# Design review of a minibinder for a Malacoplasma exonuclease

The target's N-terminal methionine stands out in this site, meeting both a helix and the tail of the starting binder. The target is a Malacoplasma exonuclease, possibly DNA polymerase III or one domain of it, and the binder is a 69-residue miniprotein.

Target sequence: MLKDLFKDRKIVIFDIKTTEEGLDSEILYFAARTYINNEMVSKHNFFIATDKKIPGNIIRKYRITNKKIESEGIDKMSALENMTYIFQDAILFTYNGDNFVFPLLEKIYKECGYNLQISEIDALKLAKQIIGFDDDISLEELATKLGVRYEEERLLGSPYTTMVLEKIWFRLKSFIIS

Starting binder: SEERQISVLMTLFSALQQSPEFRRAFEEFARQYKKENGIPEDDDSLPQNREFQREFYQYLVEKGLIDAQ

A model of the two together, with the target as the first chain:
């Protein structure tokens, strides 16, 4: 279908974990894998320091505790600088980007005096068009629809979500680039 | 189907603007389309228009930037 229009383009497949699901959320964890021409050129992951108390349900779901953030979290400004570098001249690929991730990133960057300019692909939105369904489904359900293995026990404070998204990207790409 | 391929193309539109070849093709086609249809040059709503999307898709096929299925 589409010829190699992504040739020599930097694709950043990434995931964030947040304190909540709204735009008042703070980012707790970032993981990214960067590709050029189907070859991984870098990967990054880090915890991000926050003054907010992490809700108990988030702690249990991801094992991201206040102790872990205190010991391993980098300061917010350093995290945003690192992410800015990672995102530079990139096409961003993530789950639920248009409805949550990108609006949150734009808000956080603007609060720090930056205007984030992004070229983005929402994984769920693209999958809806390729597969032909309308429902907002979970990442696990999306992985299942695409035949991508999803092991819930591996979510625990790790880059696993990004690894799942990586497989989803290449699966969706195989339908649009022959 | 052609409609499905057009929908996928437009879902990827923002990302494809990172391709200089794609961006130039869009800019050239949009300029010509506005001229031919009496649309003001400062109109930025064309990517949302279904007829524009279909004709742009066909233009990309003719240019060899995408393959029709």

All structures and all effects of edits described here are computed predictions, not measurements. Edited residues always belong to the binder, and their contact partners to the target.

1. The candidate changes aspartate 67 to threonine and alanine 68 to proline in the tail. Asp67 pairs backbones with target Met1 and touches Lys3, while Ala68 has no steady partner. The edits are likely beneficial for binding and carry forward. Thr67 keeps the backbone bond, and target Lys3 now forms a salt bridge with binder Glu21. Removing the aspartate may free that lysine, or proline may stiffen the tail.

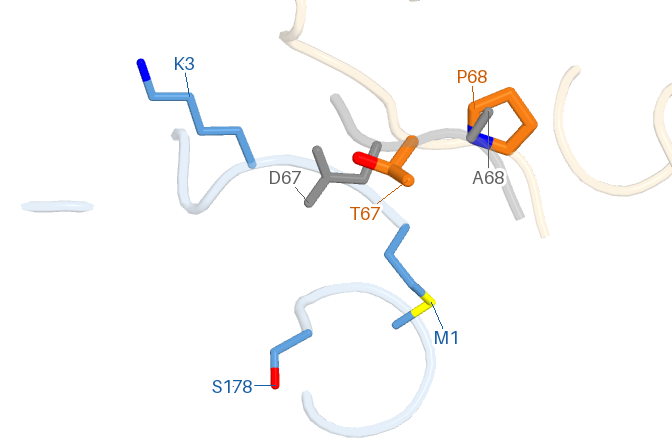
Aspartate 67 to threonine and alanine 68 to proline near target Met1 and Lys3, with old side chains gray, new ones orange and target residues blue. The close-ups each come from a single predicted structure, whose polar contacts are dashed; some don't hold up in repeat predictions, and the text doesn't count them.

2. Alanine 15 to tyrosine and glutamine 18 to asparagine alter the first helix. Ala15 lies against target Phe6, Ile91 and Ile121, and Gln18 hydrogen-bonds to Arg9 and Ser119. Predicted affinity drops sharply, and the running best stands. No reliable binding arrangement emerges, perhaps because tyrosine cannot fit the space around alanine.

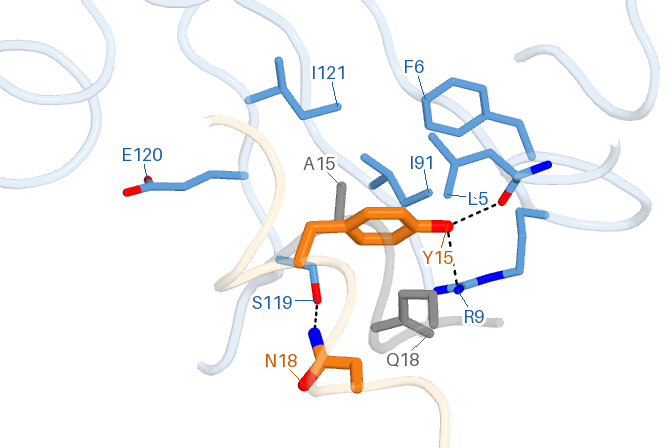
Alanine 15 to tyrosine and glutamine 18 to asparagine, with target Phe6, Ile91, Ser119 and Ile121.

3. Phenylalanine 22 to arginine and isoleucine 66 to lysine replace side chains resting on target Leu5 and Leu2, respectively. The edits are predicted to make a far poorer binder and are dropped. The complex cannot be modelled with confidence, plausibly because charges suit these leucines badly.

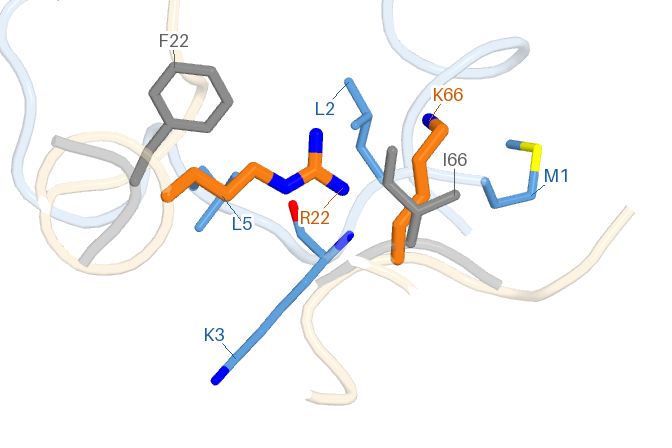
Phenylalanine 22 to arginine and isoleucine 66 to lysine, overlaid on the earlier pose beside target Leu2 and Leu5.

4. Valine 8 to isoleucine comes with isoleucine 66 to valine. Val8 contacts target Gln129 and Ile130, and Ile66 contacts Leu2. In the prediction, this looks like a better binder, and it becomes the running best. Ile8 also reaches target Ile176, while Val66 only grazes Met1 and Leu2. The added hydrophobic reach may help, though neither edit is tested alone.

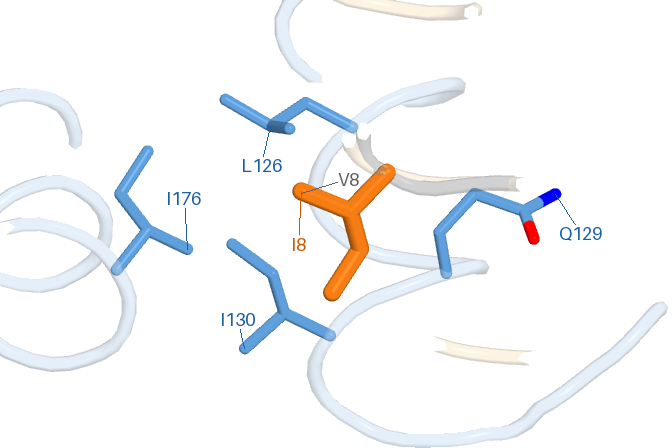
Valine 8 to isoleucine among target Gln129, Ile130 and Ile176.

5. The edits are threonine 11 to alanine, alanine 15 to glycine and serine 19 to valine. Thr11 sits on target Lys125 and Leu126, Ala15 on Phe6, Ile91 and Ile121, and Ser19 hydrogen-bonds to the Leu5 backbone. The bottom line is improved predicted binding, and all three carry forward. Ala11 keeps the same partners, Gly15 gains a backbone hydrogen bond with target Glu120, and Val19 touches Leu5 and Arg9. Smaller side chains may let the helix settle closer to the target strand.

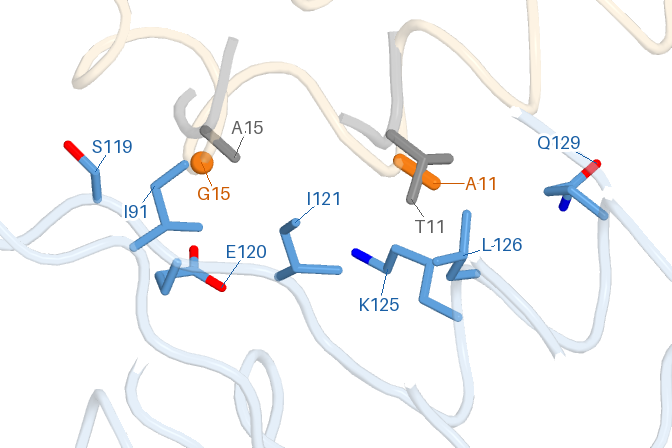
Threonine 11 to alanine and alanine 15 to glycine, with target Glu120, Ile121, Lys125 and Leu126.

6. Isoleucine 8 to phenylalanine accompanies alanine 11 to glycine. Ile8 now meets target Met1, Gln129 and Ile130, and Ala11 meets Lys125 and Leu126. The pair is predicted to strongly disfavor binding and is discarded. The binder's placement becomes uncertain: the ring may crowd the site, or another glycine may weaken the helix.

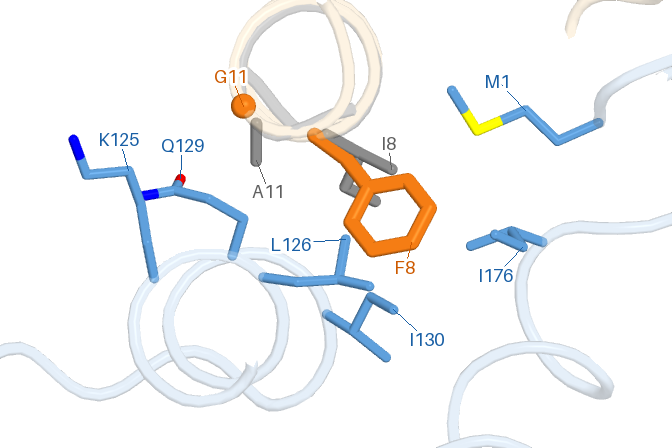
Isoleucine 8 to phenylalanine and alanine 11 to glycine, overlaid on the earlier pose near target Leu126, Gln129 and Ile130.

7. The candidate changes arginine 50 to proline and leucine 65 to isoleucine. Arg50, in the third helix, has no lasting target contact, and Leu65 pairs backbones with target Lys3. The edits are likely neutral for binding and are not kept. Ile65 adds a contact with Leu5 and retains the backbone bond, which presumably depends little on the side chain.

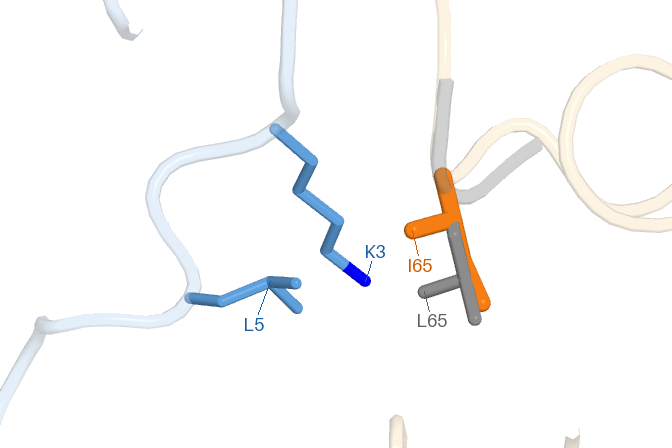
Leucine 65 to isoleucine beside target Lys3 and Leu5.

8. Leucine 12 to lysine is paired with serine 14 to glutamine. Leu12 nestles among target Ile121, Leu126 and Ile176, and Ser14 hydrogen-bonds to Glu120. Predicted affinity falls steeply, so the running best stays. The binder shifts, with Lys12 bonding to the backbone of target Ile176 and Ser178 and Gln14 just brushing Gln129. The cost of burying a charge may drive the shift.

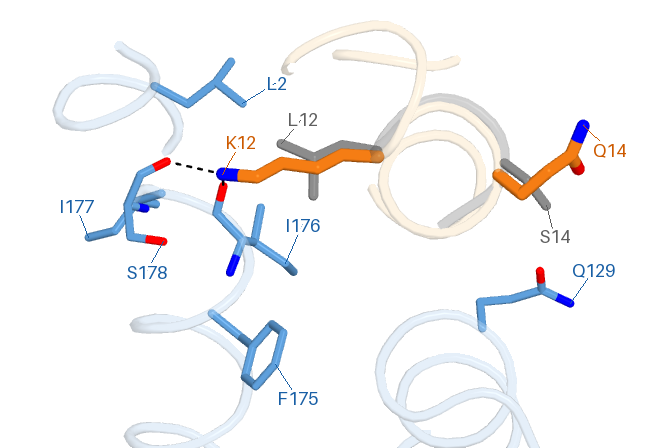
Leucine 12 to lysine and serine 14 to glutamine near target Gln129, Ile176 and Ser178, with the old binder overlaid on the new pose.

9. Glutamate 21 to tryptophan joins glutamine 69 to isoleucine. Glu21 forms the salt bridge with target Lys3, and Gln69 skims Met1. The edits are expected to make a poorer binder and are left behind. Trp21 leans on Leu5, and Ile69 makes only faint contacts. The new packing probably fails to repay the lost charge pair.

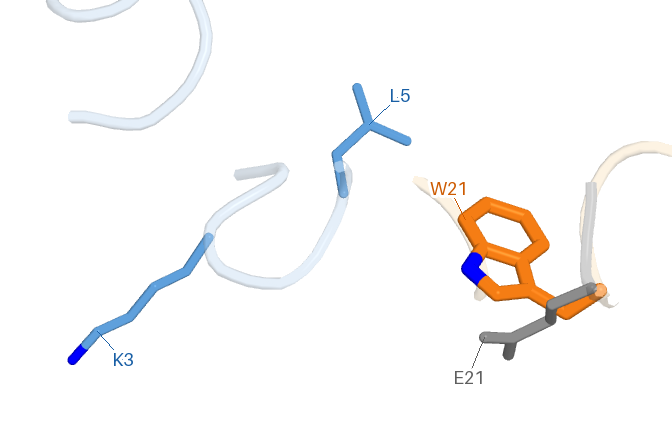
Glutamate 21 to tryptophan with target Lys3 and Leu5.

10. The edits are alanine 11 to leucine and serine 14 to tyrosine. Ala11 faces target Lys125 and Leu126, and Ser14 bonds to both the backbone and side chain of Glu120. As modelled, this looks like a much worse binder and is set aside. Leu11 adds a contact with Gln129, while Tyr14 trades the Glu120 bonds for a backbone hydrogen bond with Ser119. Bulk here may hinder the helix's close approach.

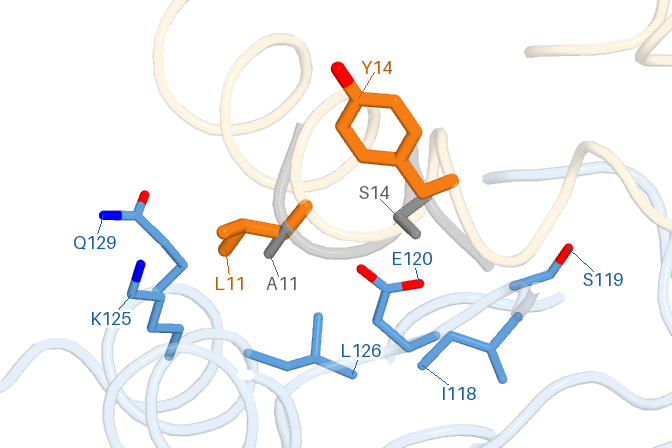
Alanine 11 to leucine and serine 14 to tyrosine, with target Ser119, Glu120, Lys125 and Gln129.

11. Isoleucine 8 to valine and valine 66 to isoleucine reverse candidate 4. Ile8 touches target Met1, Gln129 and Ile130, and Val66 scarcely reaches Met1 and Leu2. On balance, predicted binding is about unchanged, and the running best remains. Val8 loses Met1 while Ile66 regains Leu2. These changes may offset each other, though the contacts do not explain why the pair matters in the earlier design.

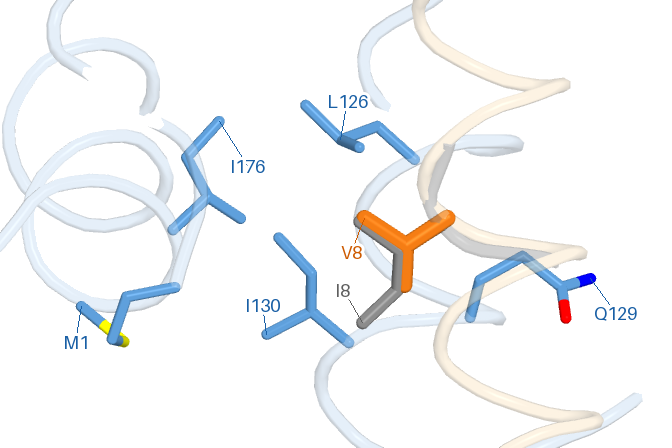
Isoleucine 8 to valine near target Met1, Gln129 and Ile130.

12. Glutamine 17 to asparagine comes with leucine 65 to isoleucine. Gln17 lightly touches target Ser119, and Leu65 bonds to the Lys3 backbone. The edits have a roughly neutral influence on predicted binding and are not adopted. Both contacts persist, suggesting that these positions accept similar side chains.

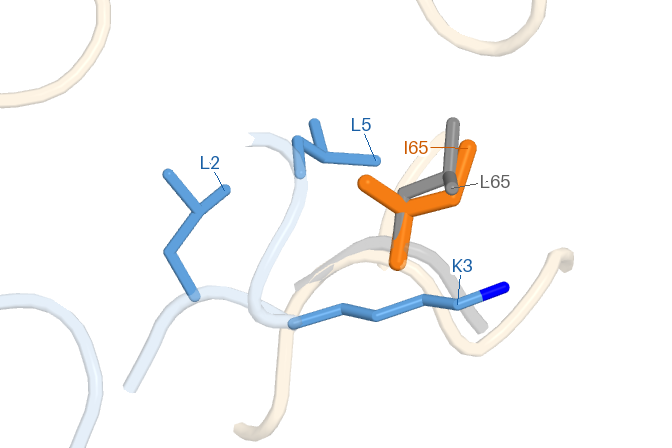
Leucine 65 to isoleucine with target Leu2, Lys3 and Leu5.

13. The candidate changes leucine 12 to isoleucine and proline 20 to valine. Leu12 contacts target Ile121, Leu126 and Ile176, while Pro20, starting the second helix, grazes Arg9. The edits are likely very detrimental to binding and are dropped. Ile12 loses Ile176, and Val20 gains a backbone hydrogen bond with Asp89. Branching nearer the backbone may fit the hydrophobic patch poorly, or losing proline may loosen the turn between helices.

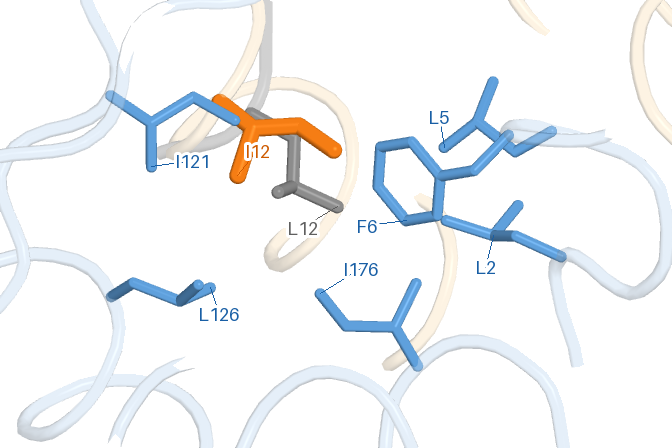
Leucine 12 to isoleucine among target Ile121, Leu126 and Ile176.

14. Isoleucine 8 to asparagine accompanies valine 19 to methionine. Ile8 rests on target Met1, Gln129 and Ile130, and Val19 on Leu5 and Arg9. Computed affinity goes far down, and neither edit is kept. No dependable complex is predicted. A polar amide on a largely hydrophobic surface is a plausible cause, though methionine's length may contribute.

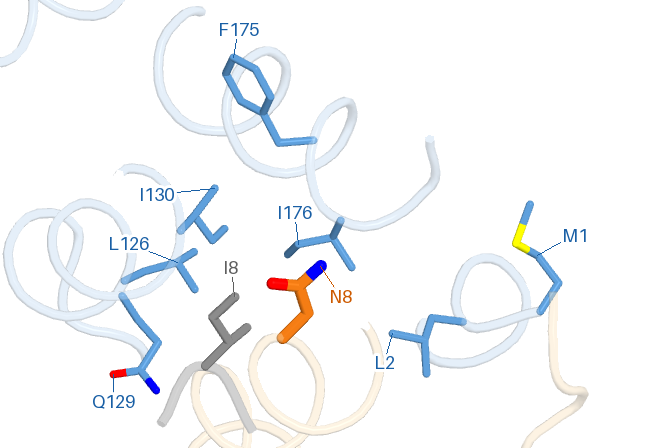
Isoleucine 8 to asparagine with target Met1, Gln129 and Ile130.

15. Isoleucine 8 to valine, glycine 15 to alanine and threonine 67 to aspartate restore starting residues. Ile8 touches target Met1, Gln129 and Ile130, while Gly15 and Thr67 pair backbones with Glu120 and Met1, respectively. The edits are predicted to make a much poorer binder, and the running best holds. Val8 loses Met1, Asp67 keeps its bond, and Ala15 meets Ile91 and Ile121 but loses the Glu120 bond. Since candidate 11 tolerates Val8, positions 15 and 67 are the likelier causes.

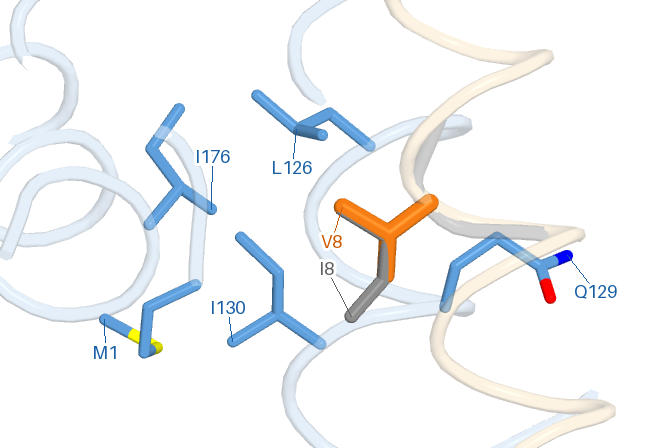
Isoleucine 8 to valine beside target Met1, Leu126, Gln129 and Ile130.

16. The edits are glutamine 5 to aspartate, glutamine 18 to alanine and threonine 67 to valine. Gln5 and Thr67 contact target Met1, while Gln18 lies along Asp89, Ala90 and Ile91 and bonds to Arg9 and Ser119. The modelled variant looks like neither a better nor a worse binder and is not retained. Asp5 and Val67 keep the Met1 contacts, Ala18 has only a backbone bond with Ser119, and binder Ser14 loses its Glu120 hydrogen bonds. The contacts do not explain why these losses cost so little.

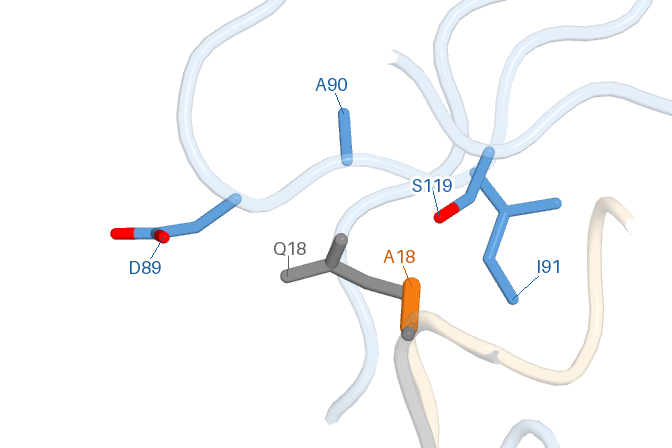
Glutamine 18 to alanine with target Asp89, Ala90, Ile91 and Ser119.

Candidate 5 is the overall best and is predicted to bind far better than the starting design. Its accumulated edits give the binder Ile8, Ala11, Gly15, Val19, Val66, Thr67 and Pro68.

Final binder: SEERQISILMALFSGLQQVPEFRRAFEEFARQYKKENGIPEDDDSLPQNREFQREFYQYLVEKGLVTPQ

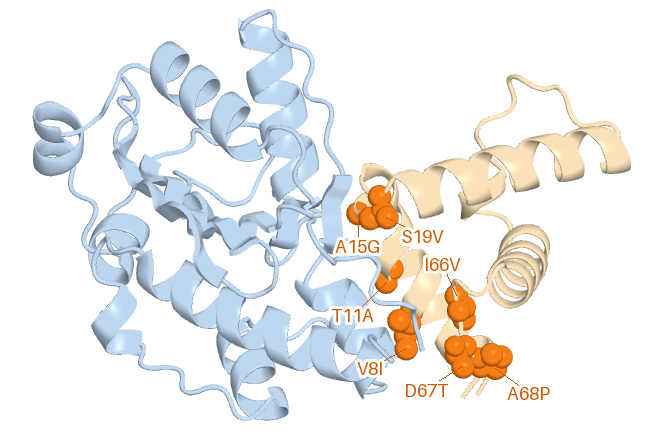
The final complex, with the target pale blue, the binder pale orange and side chains that differ from the start as orange spheres.

The predictions favor a helix with a hydrophobic face and small residues where it runs close to the target, although each positional preference is inferred from combined edits. Binder position 12 suits leucine against target Ile121, Leu126 and Ile176, and position 8 suits isoleucine or valine against Gln129 and Ile130. Binder Ala11, Ser14 and Gly15 appear to allow a close approach to target Lys125 and Glu120.

At the target's N-terminus, the favored design covers Leu5 with binder Leu16, Val19 and Phe22, and pairs target Lys3 with binder Glu21. Binder positions 65 and 67 hold target Lys3 and Met1 through the backbone, accepting leucine or isoleucine at 65 and threonine or valine at 67. Binder positions 5, 17 and 18 show some latitude. The predictions argue against charged or polar side chains at binder positions 8, 12 and 22, an aromatic ring at 8, added bulk at 11, 14 and 15, and giving up the acid at 21.